User: The target is the head decoration protein from Parasutterella: MAMQEKYTTGVDNLFAANQMMPVVTDVITVPAGESAMKRGTLVASTGKAVTAAADVYGVLAEDVDATKASVATVVYLTGEFNEKAMAVGTPTTGTLSVSDCKTSARKIGIFIKSNQE

The starting nanobody, numbered sequentially, is: EVQLVESGGGLVQPGGSLRLSCAASGFPFEIAFMSWVRQAPGKGLEWIGRILIPEYIKYNPSLESLVTISRDNSKNTLYLQMNSLRAEDTATYYCARDTGRSTPGNFYGDYWGQGTTVTVSS

Modelled complex:
Amino acid sequence: MAMQEKYTTGVDNLFAANQMMPVVTDVITVPAGESAMKRGTLVASTGKAVTAAADVYGVLAEDVDATKASVATVVYLTGEFNEKAMAVGTPTTGTLSVSDCKTSARKIGIFIKSNQE
Amino acid sequence: EVQLVESGGGLVQPGGSLRLSCAASGFPFEIAFMSWVRQAPGKGLEWIGRILIPEYIKYNPSLESLVTISRDNSKNTLYLQMNSLRAEDTATYYCARDTGRSTPGNFYGDYWGQGTTVTVSS
């Protein structure tokens, strides 16, 4: 018998190294038809990856694939997170980076930290 | 150092019940997804489910009626309750820290326990 899928892909690095603040969570729905998203994606309250910095609601806690049907999932509403492990959506015009979201995110208790290596 | 230690395995008769425990240390347990996985003799890994908070537990659909996952963050302990056990539930049961990507056919964990063996036999 093969134990083909028991493995470690590396230490999870979404939380900042000295993360000590309380982490609050929420359950949200990602709408059907959204592109697959990875743990660490900044999402809006609509469940979509953010395309504007002001829309940040939470940080996706698990990988989600809602391409064929809506998916309930968990987001972190607060915490200290590693910028290098995070992502944003692709806006229709212009660009958006995780760094662009730092100011908006901190106002709601999401602290995006650089230099976690 | 991250450590995960399973216990509670053993021999049980068909129709019986068993609760497995997993003691965790070396990381902030309360903010981690935790999973149970099993491997029957001669078979591949089968993901049982994962838990972050009591309101959000995701199970393998084929096992959902047979098992209940819970956790006690004050004791850094993960639990698996199994009921109405049958011979096909004979397996080594592992707890793991999950990365939020596990599925019934593909388990993704960054730290694993050594496993505890459950044998269901008359």

All structures and binding outcomes here are predicted, not measured.

Determine whether binding rises after F33Y in the binder.

Expert: No, predicted binding stays flat. Either ring rests against target A61 and E62. The new hydroxyl hydrogen-bonds to E62, but binder Y56 loses its bond there, suggesting an even trade. The starting design remains the template.

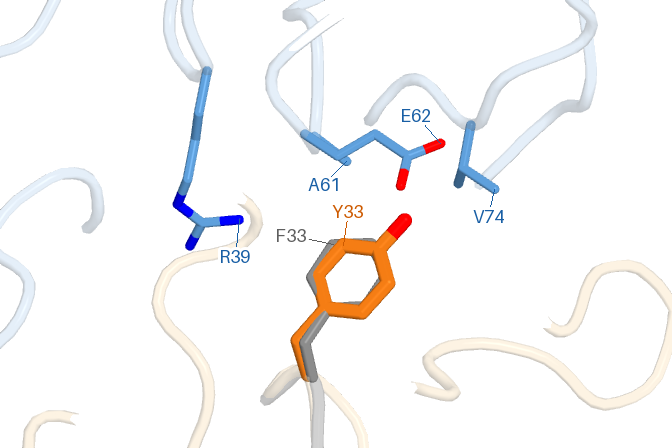
F33Y near target R39, A61, E62 and V74, with the old side chain gray, the new orange and target residues blue. Only one of the repeated predictions is pictured each time, with dashes for its possible hydrogen bonds; the discussion ignores those that don't recur across predictions.

User: Would G100F with Y108R hurt binding?

Expert: Yes, it's predicted to hurt. In the template, G100 makes a backbone hydrogen bond with target D63, while Y108 grazes target T9. The variant cannot be placed reliably, so crowding at position 100 is only a possibility.

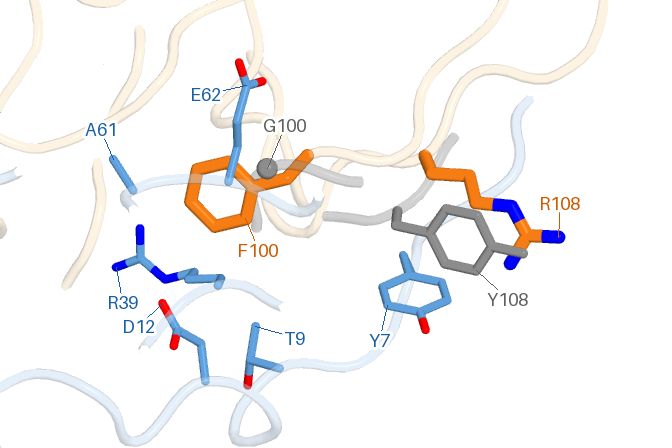
G100F and Y108R, with target Y7, T9, D12 and R39.

User: Would K58Y plus G105Y make a stronger or weaker candidate?

Expert: Much weaker, the predictions suggest, with no dependable binding geometry. Tyrosine cannot reproduce K58's salt bridge to target E62, though enlarging G105, which has no stable contact, may also contribute.

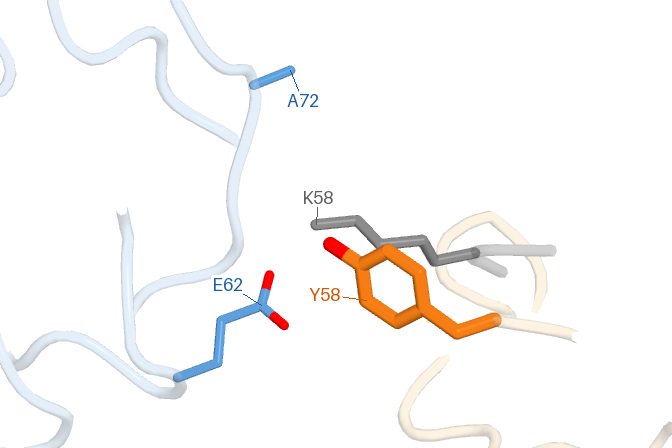
K58Y beside target E62 and A72.

User: Tell me what I31L with D110I does to affinity.

Expert: It leaves predicted affinity about unchanged, so the template stays. Binder position 31 keeps target V23 but loses F15, while position 110 exchanges a backbone hydrogen bond to target T8 for packing against D12.

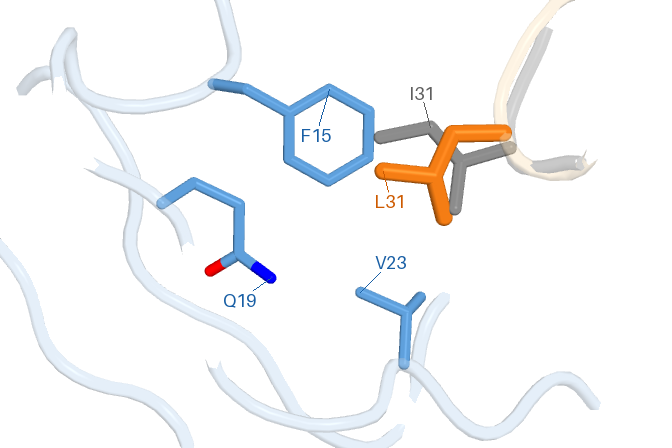
I31L near target F15, Q19 and V23.

User: True or false: F33N with G105S would cost some binding.

Expert: True, much of the predicted binding is lost, and the binder's placement becomes uncertain. Small, polar asparagine probably cannot replace F33's ring against target A61 and E62, although this round doesn't separate that from G105S.

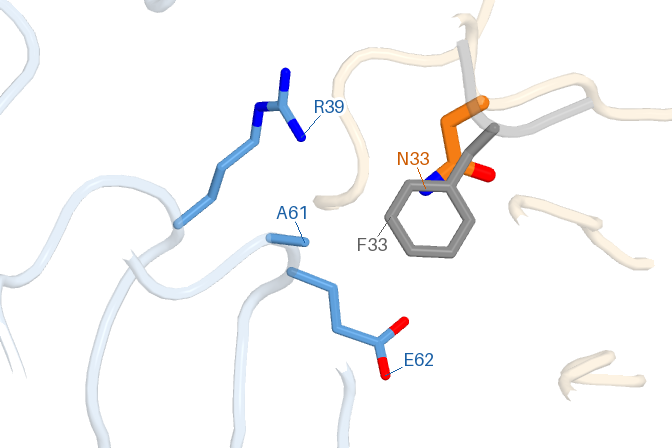
F33N near target R39, A61 and E62.

User: Judge T99N with G100Y: does binding drop?

Expert: Yes, predicted binding drops sharply. Binder T99 only brushes target R39, whereas G100 bonds to target D63's backbone. A bulky ring might prevent that close approach, but there is no trustworthy structure to confirm it.

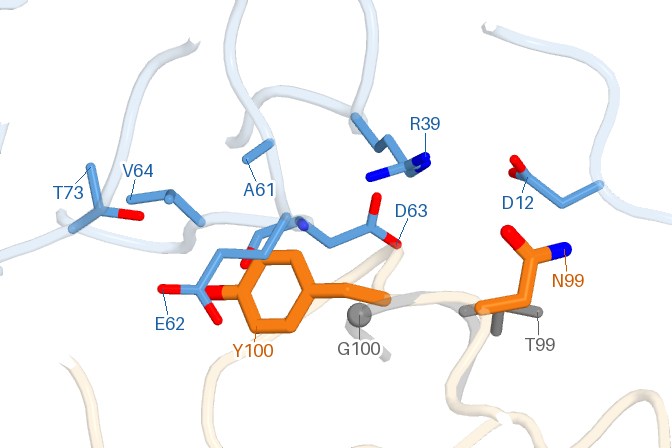
T99N and G100Y overlaid on the template's pose, with target D12, R39, E62 and D63.

User: Determine whether binding rises after G105Q with Y108F.

Expert: No, it stays flat in the predictions. Binder Q105 skims target K6, F108 meets target T8, and neighboring F107 settles against target Y7. These added contacts bring no evident benefit, and neither mutation is kept.

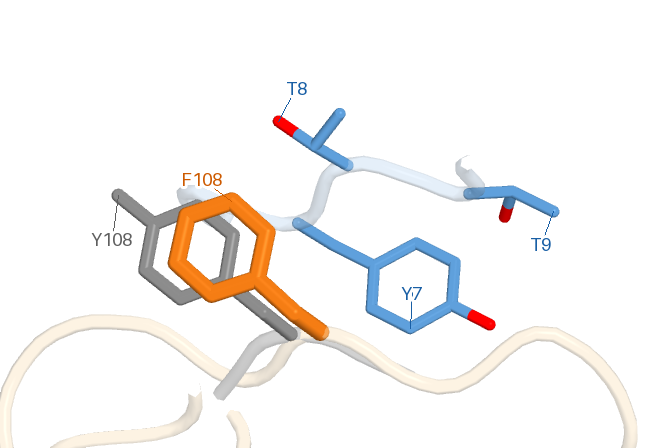
Y108F beside target Y7, T8 and T9.

User: Would N106Y hurt how this binder sticks?

Expert: No, it's predicted to help, and this becomes the template. N106 has no consistent contact, and Y106 hardly reaches target Q4. However, the binder shifts and its S102 backbone gains a hydrogen bond to target D63, so the benefit may be indirect.

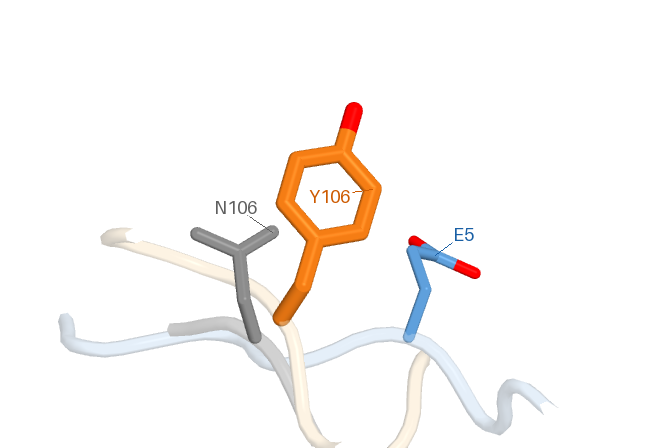
N106Y with target E5.

User: Is Y56L with R101K a stronger or weaker candidate?

Expert: Stronger, by prediction, and both mutations enter the template. Y56 hydrogen-bonds to target E62 and lies against E62, T73 and V74; the smaller leucine sits on target A72 and T73. K101 retains only a trace of arginine's contact with target D63.

Nearby, binder F33 trades target E62 for V74, L52 picks up target E62, and K58 bonds to target A72's backbone. A snugger fit along this strand may explain the gain, but neither mutation is tested alone.

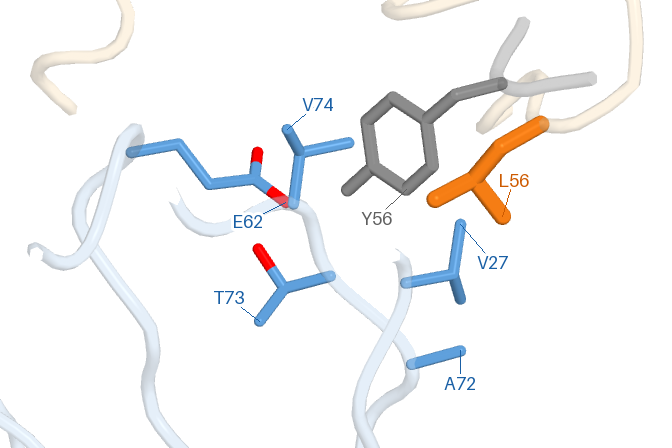
Y56L among target V27, E62, A72, T73 and V74.

User: Tell me what L52N with L56H does to affinity.

Expert: It lowers predicted affinity greatly, leaving no convincing complex. The template's two leucines cover target E62 and A72 through V74, and more polar replacements probably suit that patch poorly.

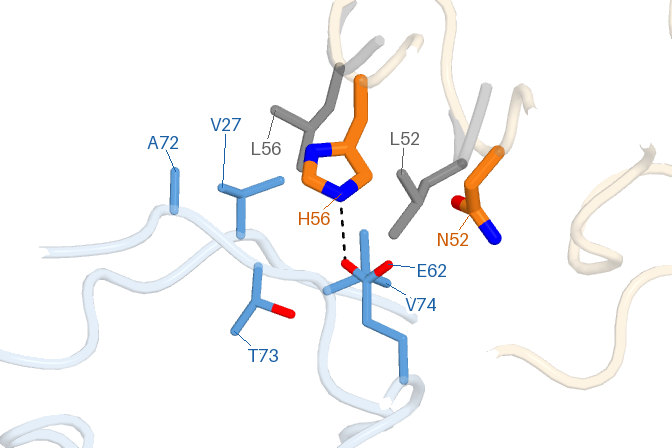
L52N and L56H, with target V27, E62, A72, T73 and V74.

User: True or false: G100R with G105R would cost some binding.

Expert: True, the computed loss is large, and the docking is unresolved. Binder G100 bonds to target D63, and G105 now lightly touches target Q4 through K6. Long, charged side chains may not fit there.

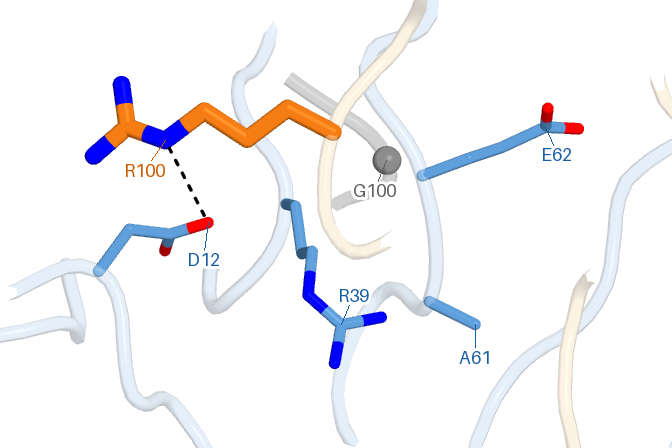
G100R near target D12, R39, A61 and E62.

User: Judge F33H with G100R: does binding drop?

Expert: Yes, it's expected to drop steeply. No reliable arrangement emerges, but the pair could disturb both F33's hydrophobic contact with target A61 and V74 and G100's bond to target D63.

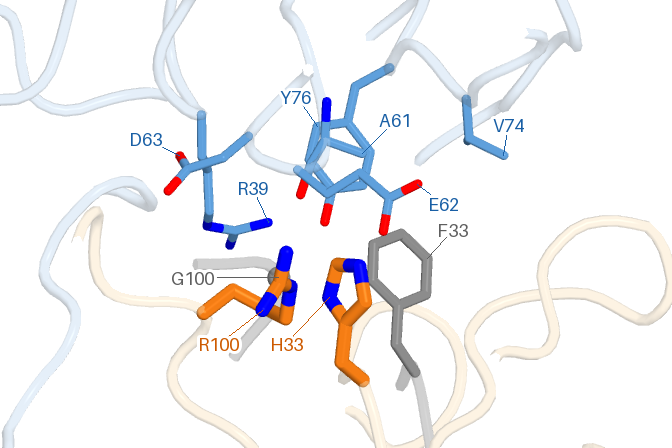
F33H and G100R, with target A61, E62, D63 and V74.

User: Determine whether binding rises after G100E with F107D.

Expert: No, predicted binding falls a long way. E100 contacts target R39 but loses the D63 backbone bond and brings negative charge near D12. D107 gives up phenylalanine's packing against target E5 and backbone bonds with K6 and Y7. The binder shifts, gaining I53 contacts with target T25 and V74 while shedding others along target K6 through T8. Both repulsion and lost strand pairing plausibly contribute.

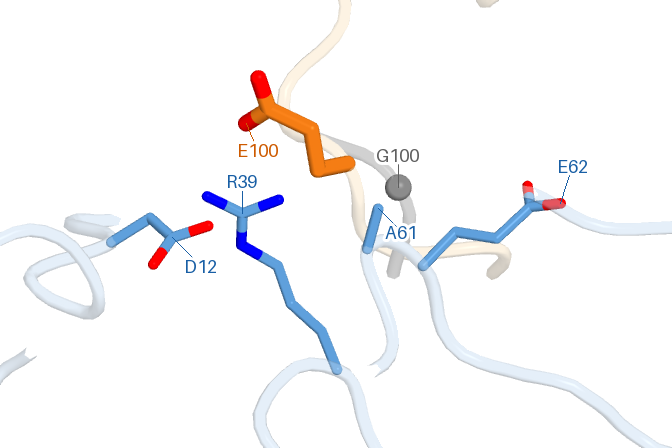
G100E near target D12, R39, A61 and E62.

User: Would T99D with G100Y hurt binding?

Expert: Yes, it's predicted to hurt badly. Binder T99 lies near target D12 and R39, so aspartate might be repelled by D12, while tyrosine might crowd the bond to target D63. Without a credible pose, both remain guesses.

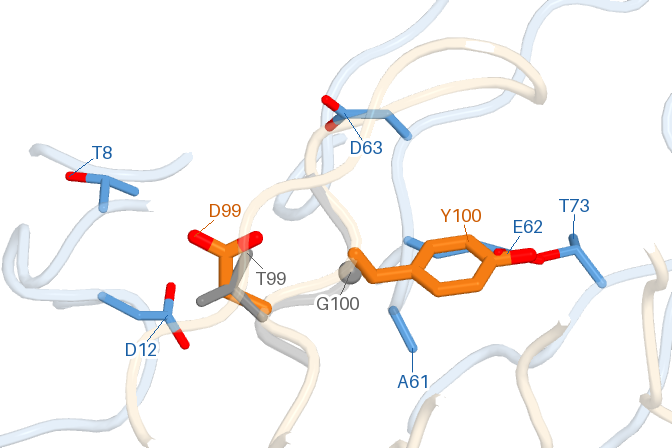
T99D and G100Y overlaid on the template's pose, with target T8, D12, E62 and D63.

User: Would Y106D be a stronger or weaker candidate?

Expert: Weaker, it seems from the predictions. In the current template Y106 leans on target K6, yet aspartate finds no lasting partner despite its complementary charge. The binder moves, losing backbone bonds from S102 to target D63 and F107 to target K6. The ring may help position the loop.

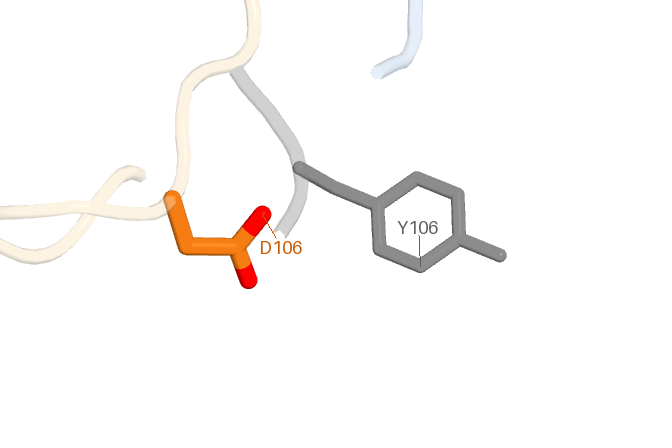
Y106D, with the template overlaid on the new pose.

User: Tell me what K101R with F107Y does to affinity.

Expert: It raises predicted affinity, and both mutations are kept. Where lysine makes only glancing contacts, R101 forms a salt bridge with target D63 and rests against R39, despite the target's positive K38 nearby. Y107 keeps target E5, adds packing against Y7, and pairs its backbone with K6 and T8 rather than K6 and Y7.

Binder S35 and V37 also meet target Y7, and W47 gains a backbone bond with target E5. Either mutation, or both, could supply the improvement.

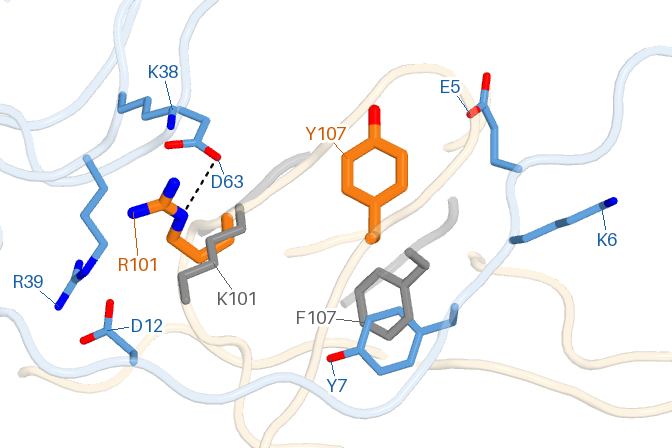
K101R and F107Y, with target E5, K6, Y7, K38, R39 and D63.

User: Which design is best overall, and what does this target want?

Expert: The best carries Y56L, N106Y and F107Y, with R101 restored, and is predicted to bind far better than the start, through a confidently modelled interface: EVQLVESGGGLVQPGGSLRLSCAASGFPFEIAFMSWVRQAPGKGLEWIGRILIPELIKYNPSLESLVTISRDNSKNTLYLQMNSLRAEDTATYYCARDTGRSTPGYYYGDYWGQGTTVTVSS

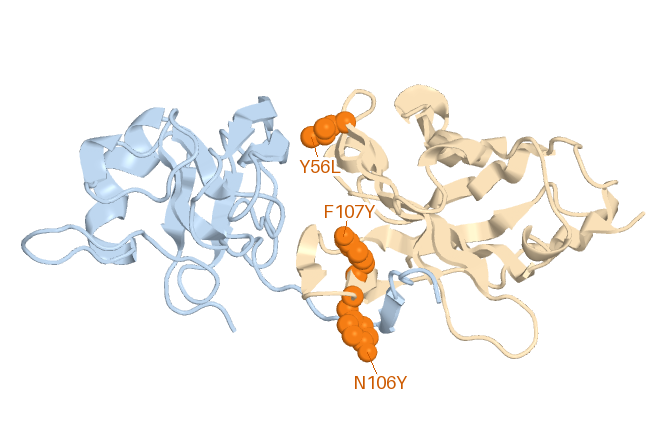
The final complex, target pale blue and binder pale orange, with side chains that differ from the start as orange spheres.

The predictions favor gripping two regions. Around target E62 and the A72 to V74 strand, they favor hydrophobic binder residues F33, L52 and L56, with positive R50 and K58 pairing with E62. Next door, target D63 takes backbone bonds from binder G100 and S102 and a salt bridge from R101.

Along target E5 to G10, they favor backbone pairing with the binder's CDR3 loop, aromatic residues at 106 through 108, and binder V37, L45, W47 and W112 surrounding target Y7.

They disfavor replacing binder G100 or K58, putting asparagine or histidine into the hydrophobic patch, and adding acids at 99, 100, 106 or 107. Of these warnings, only Y106D rests on a single mutation; the rest are inferred from pairs.